Engineer: The target is a helix-turn-helix type 11 domain-containing protein from candidate division MSBL1, possibly just one domain of it: MKKRQILNALKNADKPLTIKELSEETDISISSLRMDLYRLQEEGEVESREEQGDLRWKIKVSTSIEEKYEKMSKNIHRD

The starting binder is a nanobody of 125 residues: QVQLVESGGGSVQAGGSLRLSCAASGYSGSNVAIGWFRQAPGKEREGVAALDLGTGETYYADSVKGRFTVSLDNAKNTVYLQMNSLKPEDTALYYCAALVEERLPGGGLYDKLYWGQGTQVTVSA

Predicted starting complex, target first:
């Protein structure tokens, strides 16, 4: 697994990347990246979120309890 | 399935104390935050406190700081809200909520919000 190369590409990106964009940046095949990315997500190193129909990957960032409280508060009326 | 059950509500005179319980089940992992919210008659539901189950961090609304404390009993999967120095304006229906990080079948992560049914707290002057 090319963990350091993948993490460096995600750290250097200005935005979350699709697997195609990460493949272009790292020159790692999409099939190999898919396996490595899901393993890294299980390990807590990266996270993926669906944005506008595409799955995008970024370095996992700790969210503060204040931010989580605000997120819950914003959704009070939308359950 | 995530389930939240509140208990511990009741009637108390001003200056008194109550402890609410939120029994939480059906989630996996530690990326869960529990929040307490309340709604008084004729008012919008508002936040009271929150606890990160993974880190133990807490957050409080200004109106309850120093009077309310949130805590976790890991053995019972239960979050408590200790309410001291209660005032009539604390009268409300109190809810617990859980913000849970979940995985879609396709592998992406998302946050989902779950609500309990509420427990009534009444503080008389």
């Amino acid at each position: 697994m090319k963990k350091r190369q993948i993490l460096n590409a995600l750290k250097n990106a200005d935005k979350p990347l699709t697997i195609k964009e990460l493949s272009e940046e790292t020159d790692i095949s999409i099939s190999s990246l898919r396996m490595d990315l899901y393993r890294l997500q299980e390990e807590g190193e990266v996270e993926s979120r669906e944005e506008q129909g595409d799955l995008r990957w970024k370095i996992k960032v700790s969210t503060s309890i204040e931010e989580k409280y605000e997120k819950m508060s914003k959704n009070i009326h939308r359950d | 399935q995530v389930q939240l059950v509140e208990s511990g509500g009741g009637s108390v005179q001003a200056g008194g104390s109550l402890r609410l319980s939120c029994a939480a089940s059906g989630y996996s992992g530690s990326n869960v935050a529990i929040g307490w919210f309340r709604q008084a008659p004729g008012k919008e539901r508002e936040g009271v406190a929150a606890l990160d189950l993974g880190t133990g961090e807490t957050y409080y609304a200004d109106s309850v700081k120093g009077r309310f404390t949130v805590s976790l009993d890991n053995a019972k999967n239960t979050v408590y809200l200790q309410m001291n120095s209660l005032k009539p304006e604390d009268t409300a229906l109190y809810y617990c909520a859980a913000l849970v990080e979940e995985r879609l079948p396709g592998g992406g992560l998302y946050d989902k919000l779950y609500w309990g049914q509420g427990t009534q707290v009444t503080v008389s002057a």

Where do the two meet?

Analyst: The nanobody's CDR2 and framework cover a target helix that includes Ile65, Lys68, Tyr69 and Met72. CDR3 touches that helix too, and reaches a target strand running through Glu47, Ser48, Arg49 and Glu50. Numbering is sequential along each chain and follows no antibody scheme. Nothing here is measured in a lab: every structure and every ranking is a computed prediction.

Engineer: Take L51V in CDR2. The binder's Leu51 only grazes the target's Ile65. How does the mutant compare with the start?

Analyst: It ranks about the same, so the starting design remains the incumbent, meaning the best so far. Valine also just brushes Ile65, and the binder's Glu57 gains a hydrogen bond to that residue's backbone. Position 51 probably contributes too little contact for the shortening to matter.

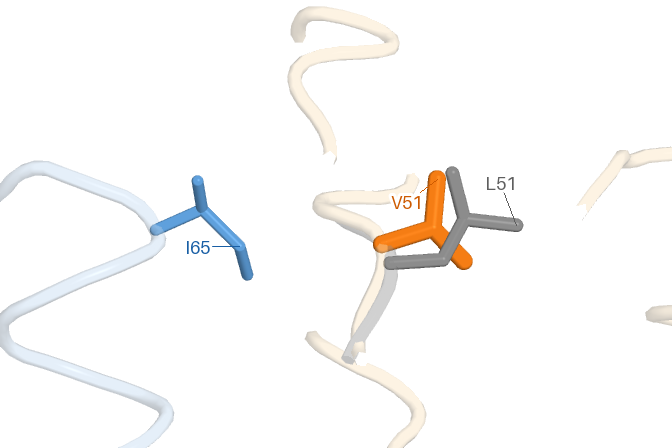
L51V beside the target's Ile65, with the old side chain in gray, the new one in orange and the target in blue. These views use one predicted model apiece and draw its polar contacts as dashes; the text follows the consensus of the predictions, so the two can differ.

Engineer: What about A33F in CDR1, where alanine rests against the target's Lys68?

Analyst: That mutant ranks far lower. It cannot be placed on the target with confidence, so there are no new contacts to read. A plausible explanation is that the helix lies too close here to leave room for an aromatic ring.

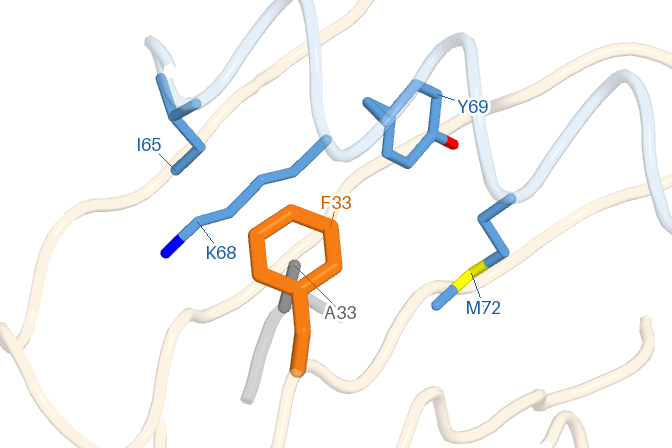
A33F with the target's Ile65, Lys68, Tyr69 and Met72.

Engineer: L99V shortens a CDR3 leucine that lies against the target's Lys68, Lys71 and Met72. What happens?

Analyst: It ranks lower and is dropped. Valine keeps Lys68 and Met72 but no longer reaches Lys71. Contacts shift elsewhere too: the binder's Phe37 picks up the target's Tyr69, while hydrogen bonds to the target's Tyr69 and Glu66 disappear. Leucine's extra length may help seat the helix.

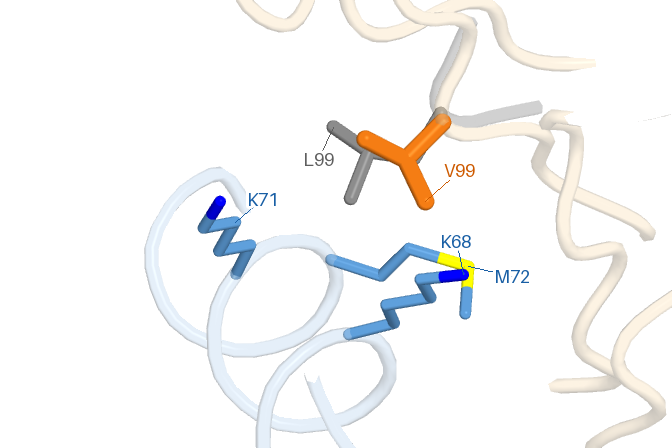
L99V with the target's Lys68, Lys71 and Met72.

Engineer: Also in CDR3, Tyr110 makes only glancing contact with the target's Arg49. How does Y110V fare?

Analyst: This one ranks higher and becomes the incumbent. Val110 settles against the target's Glu50, and the binder's Glu57 bonds to the backbone of the target's Ile65. Meanwhile CDR3 gives up polar contacts with the target's Tyr38, Gln41 and Glu42. Valine branches close to the backbone and favors an extended chain, which may suit a segment lying alongside a strand.

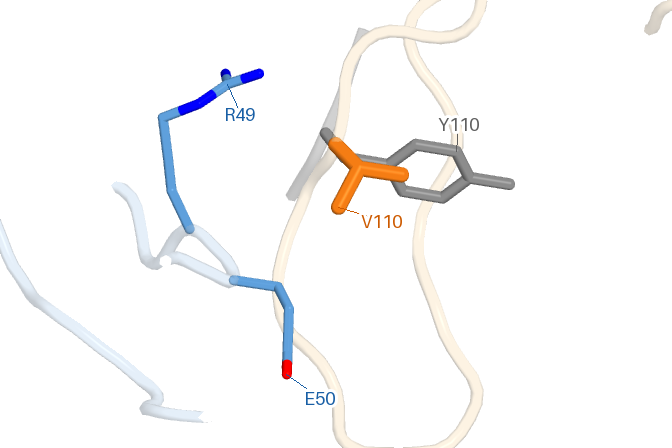
Y110V with the target's Arg49 and Glu50.

Engineer: With Val110 in place, L104G removes a CDR3 side chain that leans on the target's Glu50. What is the result?

Analyst: The mutant ranks higher, so L104G is carried forward as well. Gly104 itself hardly meets Glu50, but the backbones of the binder's Gly106 and Gly107 now hydrogen-bond to it. The target's Ser48 trades its bond with Gly107 for one with the binder's Arg103. Glycine's flexibility probably lets the loop turn more snugly against the strand, so the benefit would come through its neighbors.

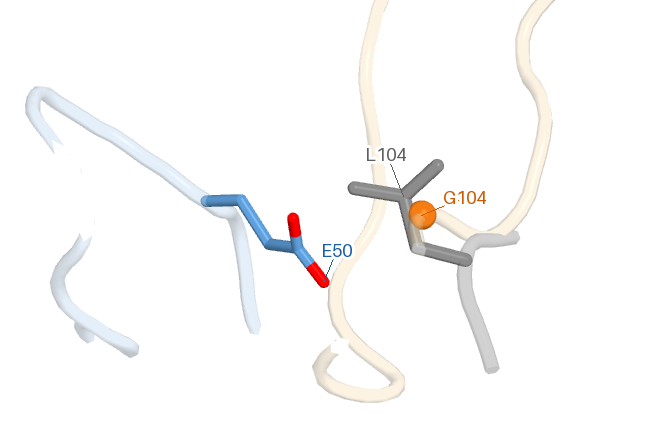
L104G with the target's Glu50.

Engineer: N31D puts a negative charge in CDR1. In the incumbent, Asn31 only skims the target's Lys68. Does the ranking move?

Analyst: It stays about level, and asparagine is retained. Asp31 makes no consistent contact with the target. An acid near a lysine might suggest a salt bridge, but this position seems too peripheral to hold one.

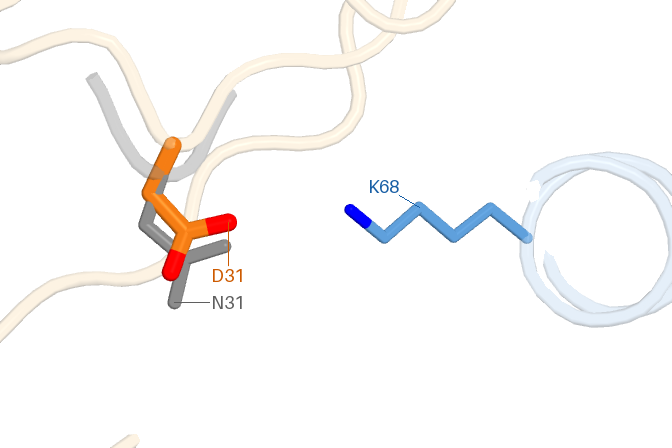
N31D with the target's Lys68.

Engineer: And G108N? The backbone of this CDR3 glycine hydrogen-bonds to the target's Glu50.

Analyst: It ranks far lower than the incumbent. Asn108 presses against the target's Ser48 and Leu55, and binder positions 106 and 108 both lose their bonds to Glu50. The loop regains its earlier contacts with the target's Tyr38 and Gln41. The likely cause is that a side chain at 108 disrupts the close fit to the strand that glycine allows.

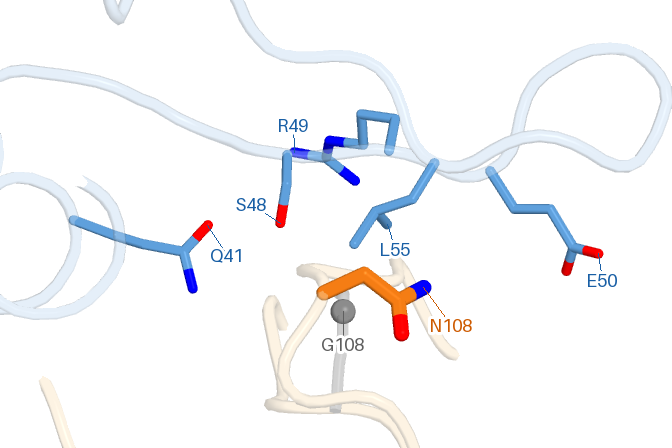
G108N with the target's Gln41, Ser48, Arg49, Glu50 and Leu55.

Engineer: E57D shortens an acid in CDR2. Glu57 touches the target's Ile65 and hydrogen-bonds to its backbone. Where does that land?

Analyst: Roughly even with the incumbent, which stays. Asp57 still touches Ile65 but loses the hydrogen bond, and the binder's Arg103 loses its bond to the target's Ser48. Neither bond appears to be essential.

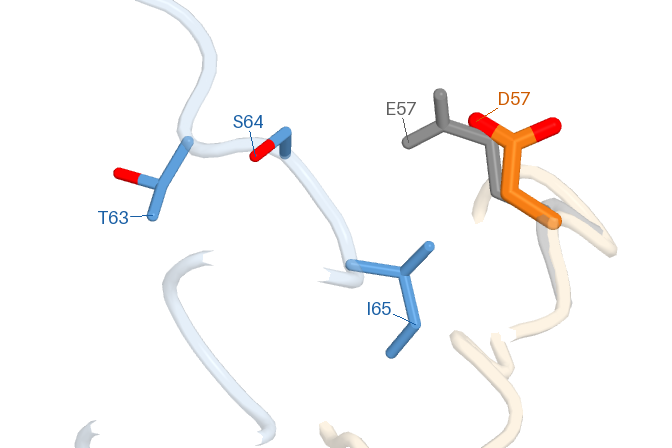
E57D with the target's Thr63, Ser64 and Ile65.

Engineer: In CDR3, Asp111 forms salt bridges with the target's Arg49 and Lys71. What does D111L do?

Analyst: The mutant ranks far lower, and no reliable arrangement of the complex emerges. Aspartate links a positive residue on the strand with another on the helix. Leucine has a similar shape but no charge, so it presumably leaves that positive patch uncompensated.

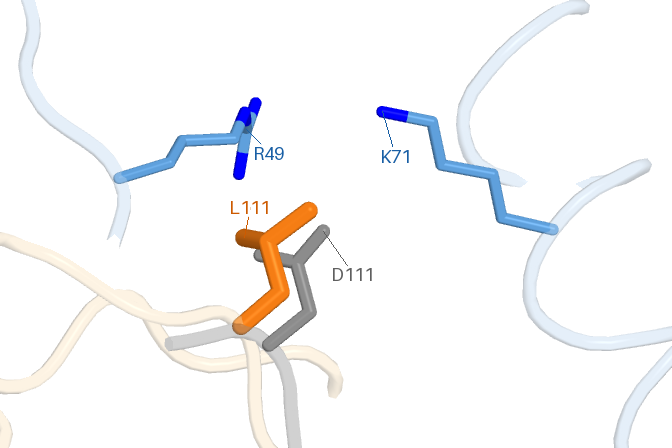
D111L with the target's Arg49 and Lys71.

Engineer: G106L adds a side chain to a CDR3 glycine whose backbone bonds to the target's Glu50. How does it compare?

Analyst: It ranks higher, joining Y110V and L104G in the incumbent. Leu106 keeps the backbone bond and also lies against the target's Glu50 and Asp54. Even acidic residues have carbon atoms that a leucine can cover, and this added contact probably explains the gain.

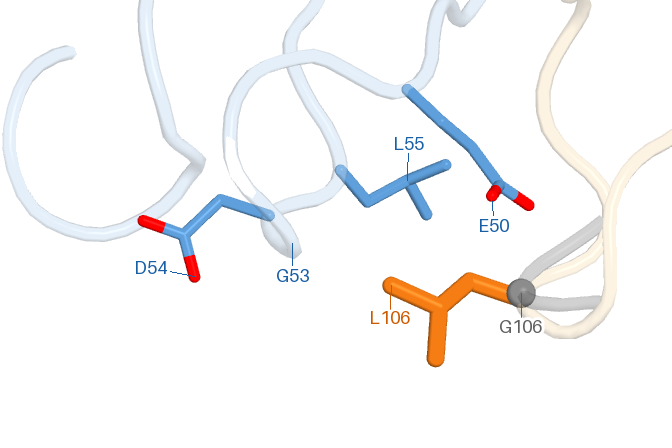
G106L with the target's Glu50, Gly53, Asp54 and Leu55.

Engineer: Back at the binder's Asp111, still paired with the target's Arg49 and Lys71, what about D111E?

Analyst: The ranking is essentially unchanged, so aspartate stays. Glu111 lies along Lys71 and keeps that salt bridge, though it loses the one to Arg49. Set beside D111L, this suggests that the negative charge matters more than having both bridges.

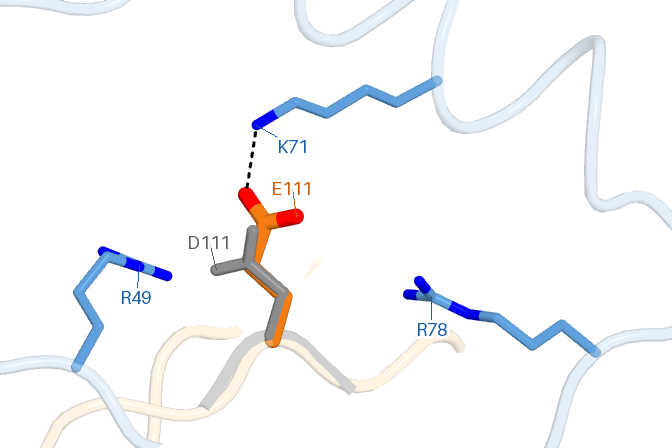
D111E with the target's Arg49, Lys71 and Arg78.

Engineer: Asp52 in CDR2 touches the target's Ile65 and forms a salt bridge with its Lys68. How does D52L come out?

Analyst: About the same, and it is not adopted. Leu52 rests against both residues, while the binder's Phe37 loses contact with the target's Ser73. Nonpolar contact with lysine's long carbon chain may make up for the missing salt bridge.

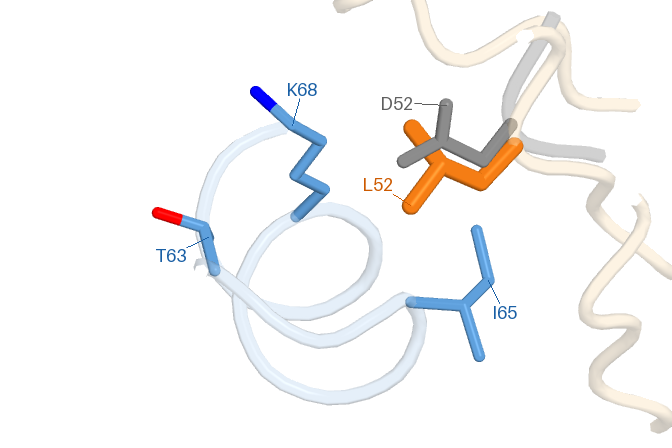
D52L with the target's Thr63, Ile65 and Lys68.

Engineer: Y59F removes a hydroxyl in CDR2. Tyr59 sits against the target's Ile65, Glu66 and Tyr69, with a hydrogen bond to Glu66. What follows?

Analyst: There is no real change in rank, and the incumbent stands. Phenylalanine loses the bond but touches the same residues, so the ring likely supplies most of what this position offers.

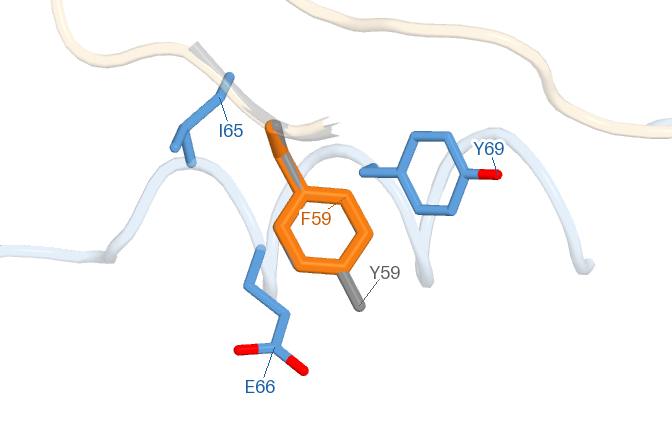
Y59F with the target's Ile65, Glu66 and Tyr69.

Engineer: P105V replaces a CDR3 proline that scarcely reaches the target's Glu50. How does that rank?

Analyst: Level with the incumbent, more or less, so proline remains. Val105 makes a backbone hydrogen bond to Glu50. The contacts do not explain why that brings no gain.

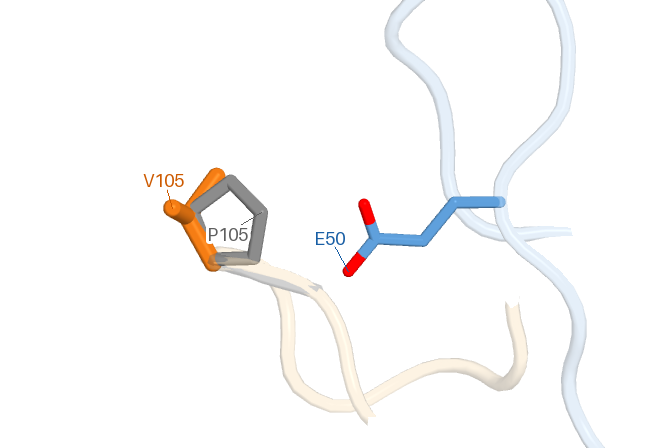
P105V with the target's Glu50.

Engineer: D52E lengthens the binder's Asp52, which contacts the target's Ile65 and pairs with its Lys68. What do the predictions say?

Analyst: It ranks about the same and is left aside. Glu52 lies against Lys68 and keeps the salt bridge, but leaves Ile65. With aspartate, leucine and glutamate all comparable, this position seems able to meet the helix in several ways.

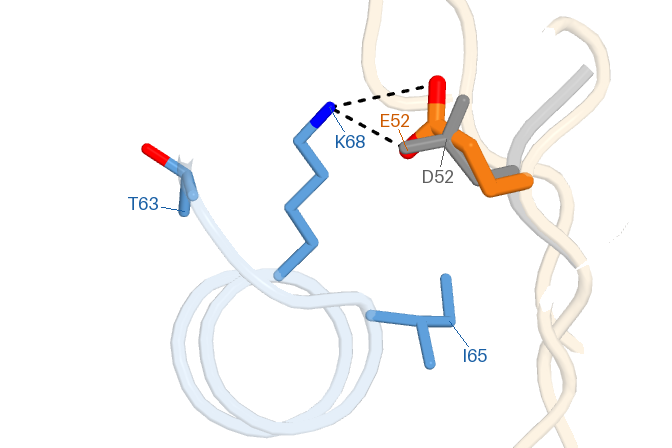
D52E with the target's Thr63, Ile65 and Lys68.

Engineer: Leu109 in CDR3 lies over the target's Glu47 and Arg49, and bonds backbone to backbone with its Ser48 and Glu50. What about L109K?

Analyst: That mutant ranks lower, so leucine stays. Lys109 keeps the backbone bonds and the Arg49 contact, and forms a salt bridge with Glu47. However, it also comes near the target's Lys60, and the binder's Val110 loses contact with Glu50. Repulsion and poorer packing may outweigh the new bridge.

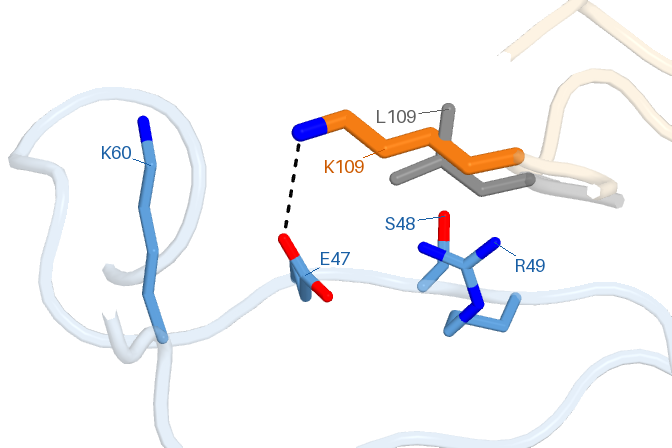
L109K with the target's Glu47, Ser48, Arg49 and Lys60.

Engineer: Which design is best overall?

Analyst: Y110V+L104G+G106L, with all three mutations in CDR3. It ranks far higher than the start, and its interface is predicted with confidence, though whether it really binds is unknown.

Its sequence is: QVQLVESGGGSVQAGGSLRLSCAASGYSGSNVAIGWFRQAPGKEREGVAALDLGTGETYYADSVKGRFTVSLDNAKNTVYLQMNSLKPEDTALYYCAALVEERGPLGGLVDKLYWGQGTQVTVSA

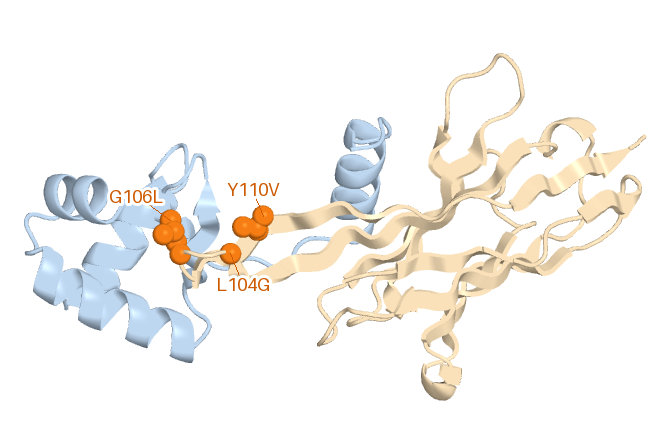
The whole final complex, with the target in pale blue, the binder in pale orange and the side chains that differ from the start as orange spheres.

Engineer: So what does this target want from a binder?

Analyst: The predictions favor a binder that holds the helix and the strand together. On the helix, they favor a small residue at binder position 33 and leucine's reach at 99. The binder's Phe37, Ala50, Leu113 and Trp115 add modelled contacts on or just beyond the helix, though no mutant tests them. Either tyrosine or phenylalanine serves at 59, either acid at 57, and an acid or leucine at 52.

Along the strand, they favor CDR3 backbone bonds to the target's Ser48 and Glu50, supported in the binder by glycines at 104 and 108, leucines at 106 and 109, and valine at 110. Between strand and helix, they favor an acid at binder position 111, facing the target's Arg49 and Lys71.

The changes to avoid, by these predictions, are a bulky ring at 33, a shorter side chain at 99, asparagine in place of Gly108, a positive charge at 109 and a nonpolar residue at 111.